Redesigning a minibinder for a grass glycosyltransferase

The target is a glycosyltransferase from Poaceae, possibly a single domain of it: MAPSCDHPSSSSRPRAVLFPLPYQGHINAMLRLAAVLHGHGLAITILHTETSALDRQKLPPGYELVTIKDGVPPELATSDDVAAFVLALNRNCAAPFREYLARAGRVSCVVADVDWFAPLATARELGVPALALMTSSAARFRIYLAFPRLEEIDITHRAGITGRDWFTG

The starting design is a 69-residue minibinder: EIVALPFRDSDGNDIVILFDADDDDDDDPKLFDEDGNPVKISLYEDDGDLYLEFSSSNGDTADILIEKN

A model of the two together, with the target as the first chain:
């Protein structure tokens, strides 16, 4: 059986949807993984948010780029309070991401940063295989462990969390 | 920077795949298992189901079911 994957009509290849957080290291890691997946037969869709848009010109021409509405105030996106920004992104993007997956047709898997916990949970609820991608940083790993087990507000009340303990660096 | 892709395979094993996000070999990004063995990805179909497979050079494999039928 010979593979035939270069026809001019649109092919129905399996599609990976990749959703990096809007930080350069996370974007770079996700694009490295995208290249591997694409080289092995998956079509690639990259999601970005409206307040943290990616530059289409810097992506391979064959990738699809889709905007997820986030409703995050620009002043929060540019603040040094990374935790507040990531929490707001997760709160605001859960519904638009769910709507995207419901309308997207064929999505074979989702890959998202581990701190995109709401989209990861949404994909799993909808029966779409979802893989978390994590940079191996103790601070990032601790944030991941804290957020999925408890609601973010409840974590701060229960633990007496100071900003120093979570985000010193 | 080393990046991890942790997941649970179809047999219930906890798997971690690693790669270097700073590796500038865009044509052949390299994946590794936890022991540093090279890992290859493949897609395969079994009885109508589509799997994404990670194969270590040590002979171990880890599969994810990505499409039924």
């Amino acid at each position: 059986m010979a593979p035939s994957c270069d026809h001019p009509s649109s092919s129905s290849r399996p599609r990976a949807v990749l959703f990096p957080l809007p930080y350069q290291g996370h974007i770079n890691a996700m694009l490295r993984l995208a290249a591997v997946l694409h080289g092995h037969g998956l079509a690639i869709t990259i999601l970005h948010t409206e307040t943290s848009a990616l530059d289409r010109q810097k992506l391979p021409p064959g990738y699809e780029l889709v905007t997820i509405k986030d409703g995050v105030p620009p002043e929060l996106a540019t603040s040094d309070d990374v935790a507040a920004f990531v929490l707001a992104l997760n709160r605001n993007c859960a519904a638009p991401f769910r709507e995207y997956l419901a309308r997207a047709g064929r999505v074979s898997c989702v890959v998202a940063d581990v701190d995109w916990f709401a989209p990861l949970a949404t994909a799993r609820e909808l029966g779409v295989p979802a893989l978390a991608l994590m940079t191996s940083s103790a601070a990032r790993f601790r944030i991941y462990l804290a957020f999925p087990r408890l609601e973010e507000i409840d974590i701060t009340h229960r633990a007496g969390i100071t900003g120093r303990d979570w985000f010193t660096g | 920077e080393i990046v991890a892709l942790p997941f649970r395979d179809s047999d219930g094993n906890d798997i971690v795949i690693l790669f270097d996000a700073d590796d500038d070999d865009d044509d052949d990004p390299k994946l590794f298992d936890e022991d540093g063995n090279p890992v290859k990805i493949s897609l395969y179909e079994d009885d109508g189901d589509l799997y994404l497979e990670f194969s270590s050079s040590n002979g171990d494999t880890a599969d994810i079911l990505i499409e039924k039928n």

Every structure and outcome here is a computational prediction, not an experimental measurement.

What happens when the starting design takes D23E and L52F? The variant scores far below it, and no reliable binding pose emerges. The binder's Asp23, in a loop, hydrogen bonds through the backbone to target Arg32, a bond glutamate could in principle keep. Binder Leu52, on strand 4, only grazes target Leu37 and Leu42. A phenyl ring may be too bulky there, though the two substitutions cannot be judged separately. Neither is kept.

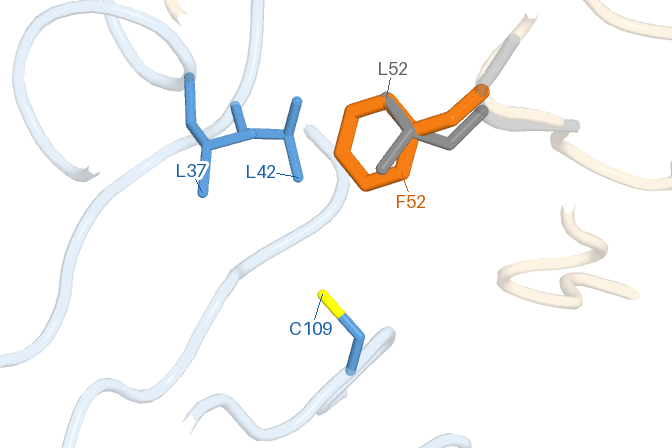
L52F laid onto the earlier pose, with the old side chain in gray, the new one in orange and target Leu37, Leu42 and Cys109 in blue. Only one of the repeated predictions is pictured each time, with dashes for its possible hydrogen bonds; the text counts only contacts that most of the models share.

How do I2M and L31G fare? Predicted binding is far weaker, with no dependable model of the complex. In the starting design, Ile2 on strand 1 brushes target Thr135 and Ser136, while the binder's loop residue Leu31 brushes target Val36. Such light contacts do not explain the drop, although glycine's flexibility might unsettle the binder's own fold.

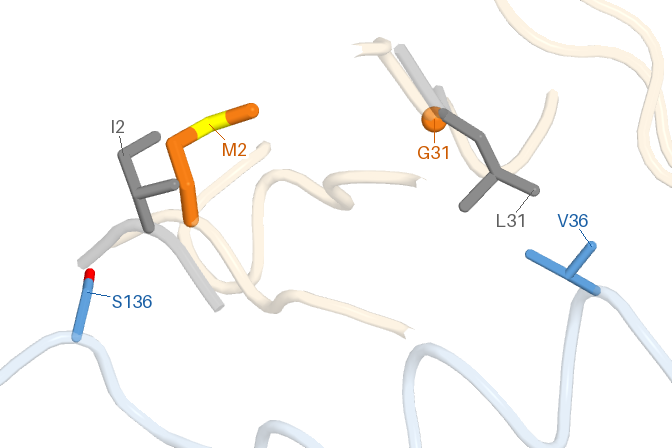
I2M and L31G laid onto the earlier pose, with target Val36 and Ser136.

What about D14L, L18Y and I41L together? This round scores below the start. Binder positions 14 and 18, on strand 2, have no lasting target contact before or after. On strand 3, Leu41 does what isoleucine did, resting against target Val36 and His40 and making a backbone hydrogen bond to the histidine. The visible loss is elsewhere, as binder Glu67 lets go of target Ser108, and it cannot be traced to one substitution.

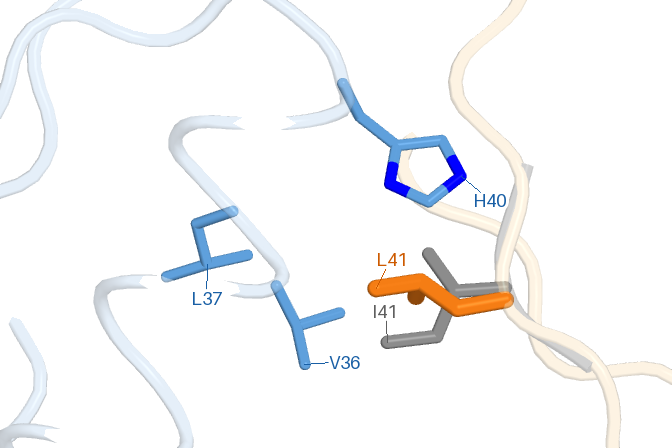
I41L with target Val36, Leu37 and His40, the old binder laid onto the new pose.

Where do L52D and E67I lead? They score far below the start, and the binder cannot be placed with confidence. Its Glu67, on strand 5, forms a salt bridge with target Arg106 and a hydrogen bond to target Ser108, and an isoleucine side chain can make neither. Aspartate at binder position 52 also brings a charge near the target's nonpolar Leu37 and Leu42. Either mismatch could be costly.

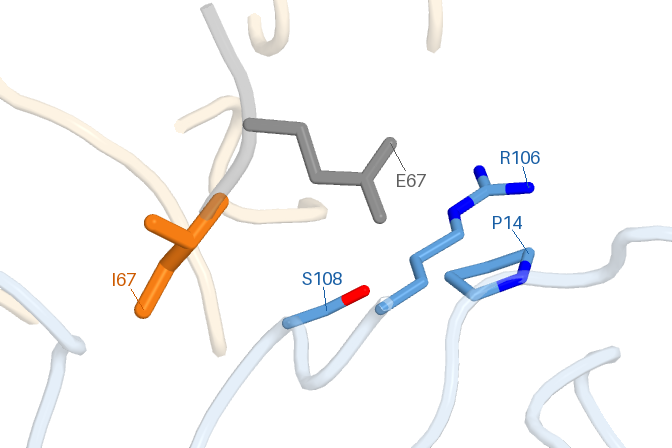
E67I laid onto the earlier pose, with target Pro14, Arg106 and Ser108.

How does I41V combine with L52F? The pair is predicted to bind far more weakly, again without a trustworthy pose. Valine offers one carbon fewer to target Val36 and His40. This is also the second steep drop involving L52F, which casts suspicion on the larger ring without isolating it.

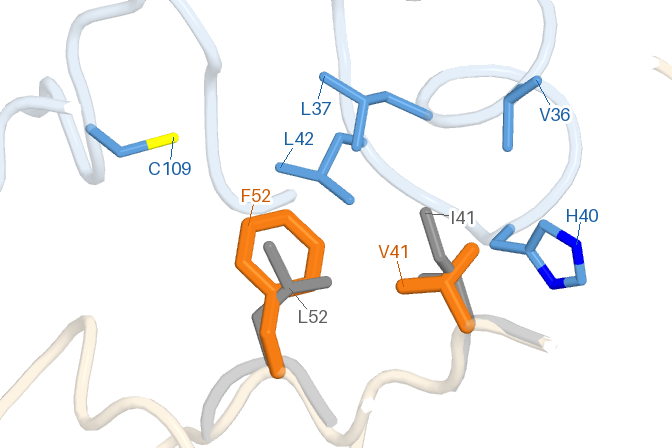
I41V and L52F laid onto the earlier pose, with target Val36, Leu37, His40 and Leu42.

What comes of A21S, E53K and N58S? The variant scores far below the start, which remains the running best. No convincing pose is found. Of the original residues, only the binder's Ala21 has a steady contact, reaching from a loop to target Ala29. A hydroxyl may sit poorly in that small nonpolar contact, but the charge reversal on strand 4 or the loop change at position 58 could act indirectly.

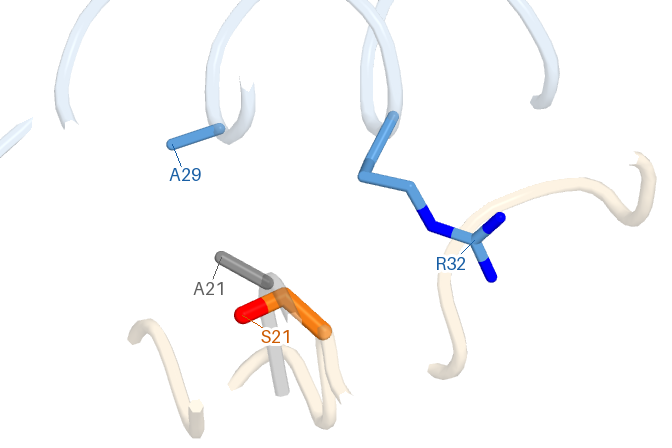
A21S laid onto the earlier pose, with target Ala29 and Arg32.

What do E1M and L18Y do? This design scores above the start and becomes the running best, carrying both substitutions forward. The binder's terminal Glu1 only skimmed target Thr135, whereas Met1 settles against both Thr135 and target Gly25. A flexible, uncharged side chain plausibly covers that surface better. Binder Tyr18 still has no steady target contact, though it may contribute indirectly, and binder Val3 loses its contact with target Ala29.

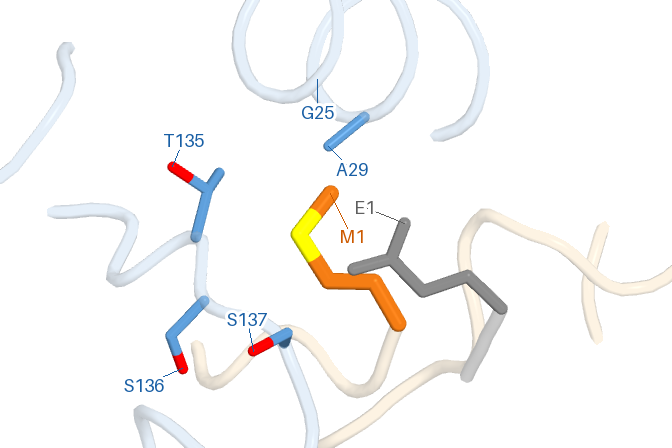
E1M with target Gly25, Ala29, Thr135, Ser136 and Ser137.

How does the new running best respond to R8I, D14L and I41L? Its predicted binding weakens. Binder position 8, on strand 1, stays clear of the target, and position 41 keeps its packing and backbone bond with target His40. Binder Leu14 even reaches target Leu145, and binder Val16 meets target Phe141. The contacts do not explain the decline, which shows that added hydrophobic contact need not improve a design.

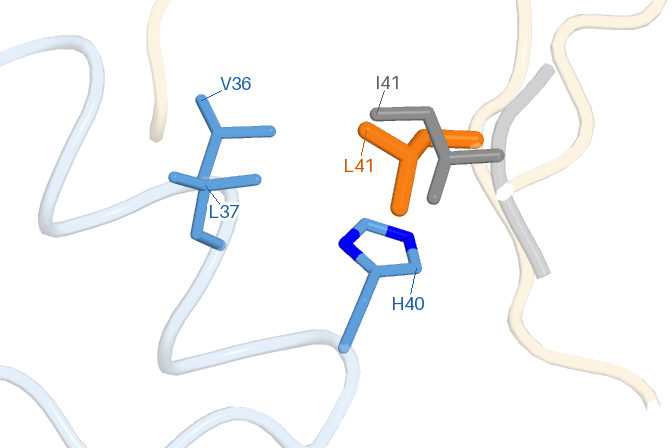
I41L with target Val36, Leu37 and His40.

What is the effect of I2H with A21W? The variant scores far below the running best and has no reliable pose. Binder Ile2 lies only loosely against target Met134 and Ser136, while binder Ala21 fits against target Ala29. Tryptophan may not fit where a methyl group does. With the earlier serine result, this suggests a preference for something small and nonpolar at position 21, though neither change comes alone.

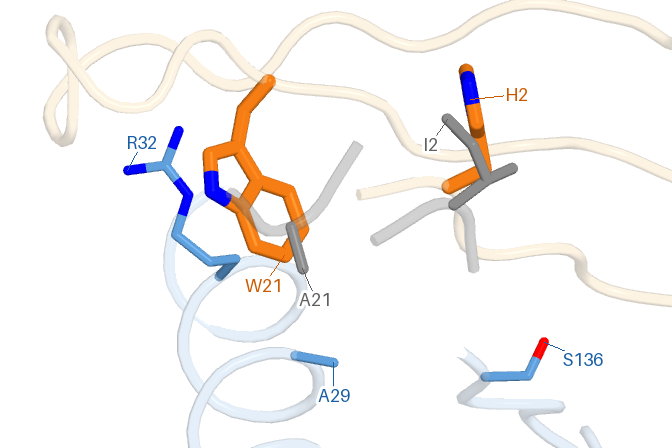
A21W and I2H laid onto the earlier pose, with target Ala29, Arg32 and Ser136.

And A4N with L65I? Binding is predicted to be far weaker, and the binder's placement becomes uncertain. Its Ala4, on strand 1, pairs backbone to backbone with target Met134. Asparagine is a poor strand former and might disturb that pairing. Binder Leu65, on strand 5, hardly reaches target Pro129, so any effect of isoleucine may come through the fold.

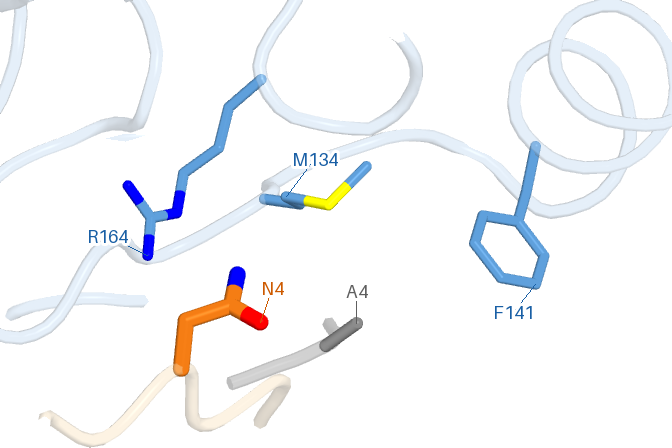
A4N laid onto the earlier pose, with target Met134, Phe141 and Arg164.

What follows from P6M and N13D? The design is predicted to bind more tightly, and both substitutions join the running best. On strand 1, the binder's Pro6 leaned on target Met134. Met6 keeps that contact, reaches target Val114 and adds a backbone-to-backbone hydrogen bond with target Ala132. Proline has no amide hydrogen to donate, so replacing it plausibly lets the strands pair further. Binder position 13, on strand 2, stays off the target, and its share is unknown. Other gains include binder Val3 against target Ala29 and binder Leu43 against target Pro14.

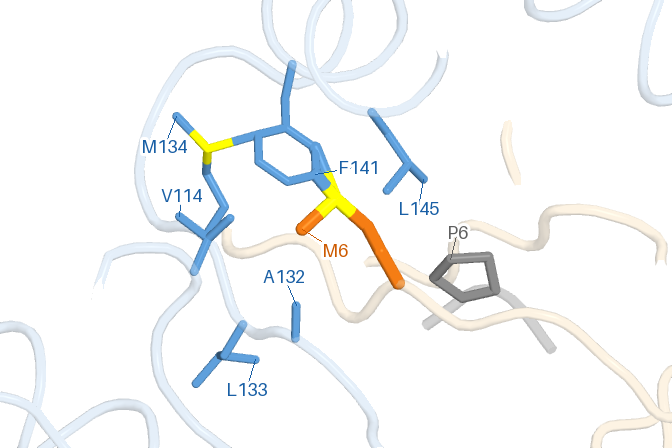
P6M with target Val114, Ala132, Leu133 and Met134.

How do L31M, L43T and I66L work out? They score above the running best, and all three are kept. On strand 5, binder Leu66 retains isoleucine's contacts with target Pro14 and Ser108, adds target Leu42 and makes a backbone hydrogen bond to Ser108. Leucine's different branching may suit this patch. On strand 3, binder position 43 trades target Pro14, Gly41 and Leu42 for His40, while the binder's Met31 grazes target Val36 as leucine did.

The pose also shifts. Binder Asp28 gains a hydrogen bond to target His40 as binder Ile41 loses its own, and binder Ala4 now packs against target Met134. The binder's Val3 and Phe19 part from target Ala29 and Leu33, respectively. No single substitution can take the credit.

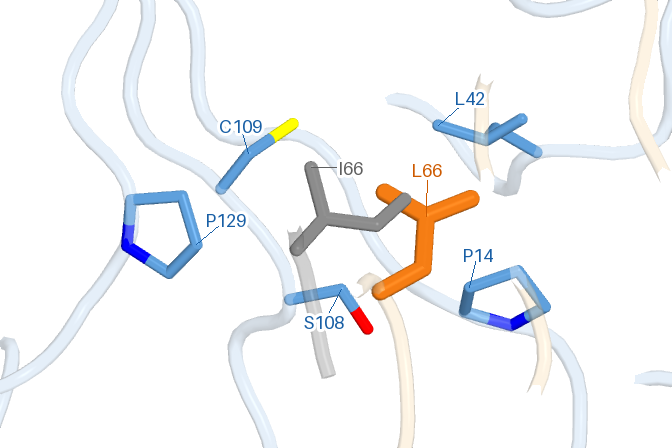
I66L with target Pro14, Leu42, Ser108, Cys109 and Pro129.

What if L5R and T43G are added? The result scores far below the running best, with no credible pose. Binder Leu5, on strand 1, nestles among target Leu33, Leu131 and Leu133, where burying arginine's charge would probably be expensive. Glycine at binder position 43 also removes the side chain that meets target His40 and may loosen strand 3.

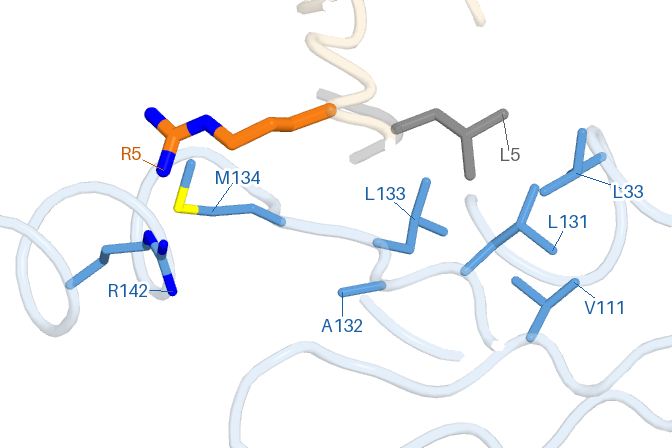
L5R laid onto the earlier pose, with target Leu33, Val111, Leu131 and Leu133.

How does the pairing of L5A and L66F compare? It is predicted to bind far more weakly. Binder Ala5 gives up leucine's close packing and merely brushes target Ala132 and Leu133, and its neighbors Ala4 and Met6 lose packing too. Binder Phe66 keeps leucine's partners and adds target Cys109, but loses the backbone bond to target Ser108. New contacts with the target helix at Arg32, Val36 and His40 evidently do not compensate.

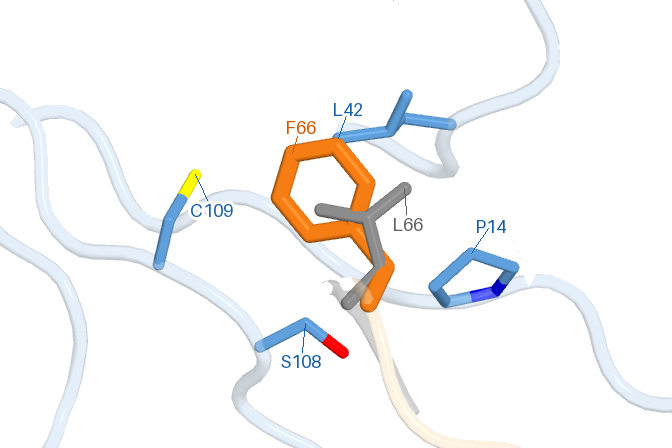
L66F with target Pro14, Leu42, Ser108 and Cys109.

What do I41L and E67D bring? This round scores about level with the running best, and neither is adopted. Binder Leu41 stays against target His40 but leaves Val36. Binder Asp67 loses glutamate's packing against target Arg106 yet preserves the salt bridge, suggesting that charge matters more than length there.

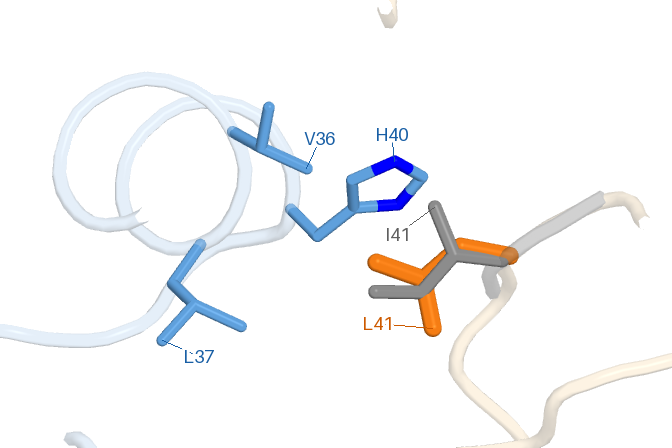
I41L beside target Val36, Leu37 and His40.

Where do F7L and I41W land? They score far below the running best. On strand 1, binder Leu7 still meets target Leu131, as phenylalanine did. Binder Trp41 adds target Leu33 and Leu37 to its contacts with Val36 and His40, while binder Leu52 loses its hold on Leu37. The indole may crowd the interface, or the smaller residue at position 7 may fill its space less well.

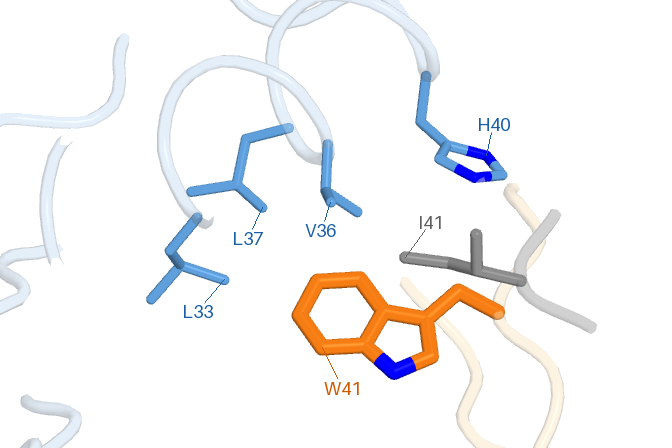
I41W with target Leu33, Val36, Leu37 and His40.

What happens with F7Y and I64Q? The variant is predicted to bind more weakly than the running best. Binder Tyr7 stays against target Leu131, but on strand 5, Gln64 loses isoleucine's contact with that leucine and keeps only target Pro129. Binder Leu5 also slips away from target Leu33. Both substitutions add polar groups near an oily surface, a plausible source of the cost.

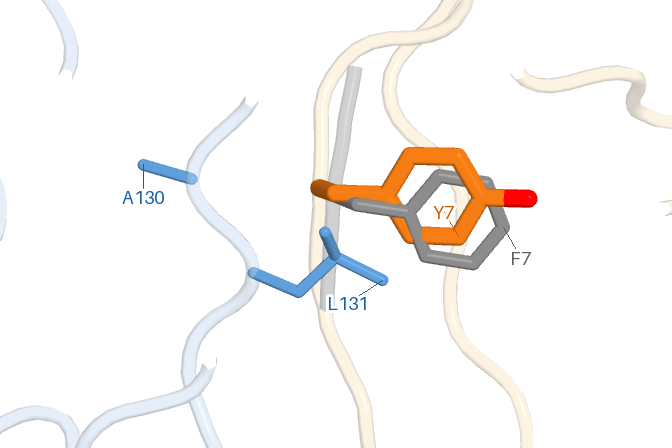
F7Y with target Ala130 and Leu131, the old binder laid onto the new pose.

How does L5A fare alongside M6D? The pair scores far below the running best. Binder Ala5 again falls short of the target's leucine cluster. Binder Asp6 keeps the backbone bond to target Ala132 but loses the packing against Val114 and Met134, so strand pairing alone appears insufficient. The pose shifts, and although binder Val3 regains target Ala29, contacts with target Pro14, Val36 and Leu37 are lost.

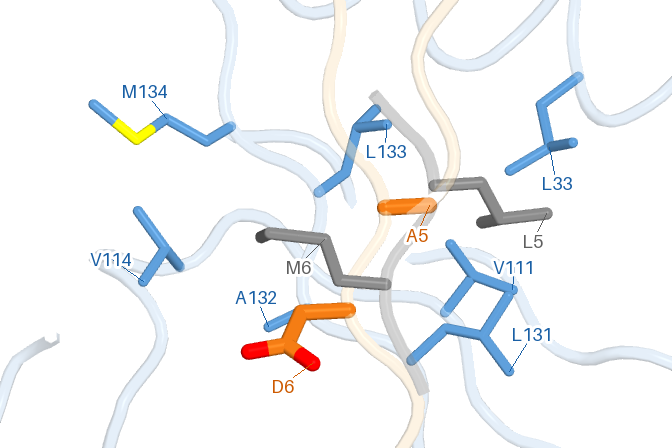
M6D and L5A with target Leu33, Val114, Leu131, Ala132, Leu133 and Met134.

The best design overall comes from round 12 and carries E1M, P6M, N13D, L18Y, L31M, L43T and I66L. It scores far above the start, and its interface is predicted with confidence.

Its sequence is: MIVALMFRDSDGDDIVIYFDADDDDDDDPKMFDEDGNPVKISTYEDDGDLYLEFSSSNGDTADILLEKN

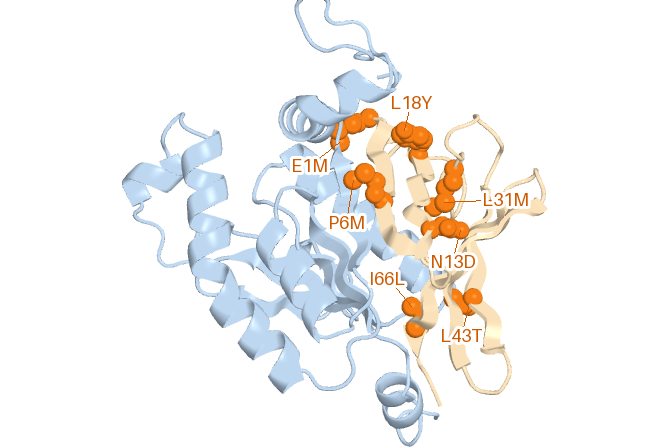
The whole final complex, with the target in pale blue, the binder in pale orange and side chains that differ from the start as orange spheres.

For this target, the predictions favor a binder whose first strand pairs with the backbone of target Ala132 and Met134, through binder positions 4 and 6, and covers the nearby surface with nonpolar side chains. On the binder, that means leucine at 5 for the target's leucine cluster, methionine in place of proline at 6, and Phe7 and Ile64 against target Leu131. Binder Met1 extends the coverage to target Gly25 and Thr135.

Around that core, the favored binder has a small Ala21 against target Ala29, a medium aliphatic residue at 41 and a leucine at 52 along the target helix, and Asp28 and Thr43 at target His40. Its Leu66 lies by target Pro14, Leu42 and Ser108, and an acidic residue at 67 meets target Arg106.

Because the substitutions come in groups, these preferences are inferences. The predictions argue against charge at binder positions 5, 6 and 52, against shrinking Leu5, against polar groups beside target Leu131, and against large rings at binder positions 21, 41, 52 and 66, even when they touch more of the target.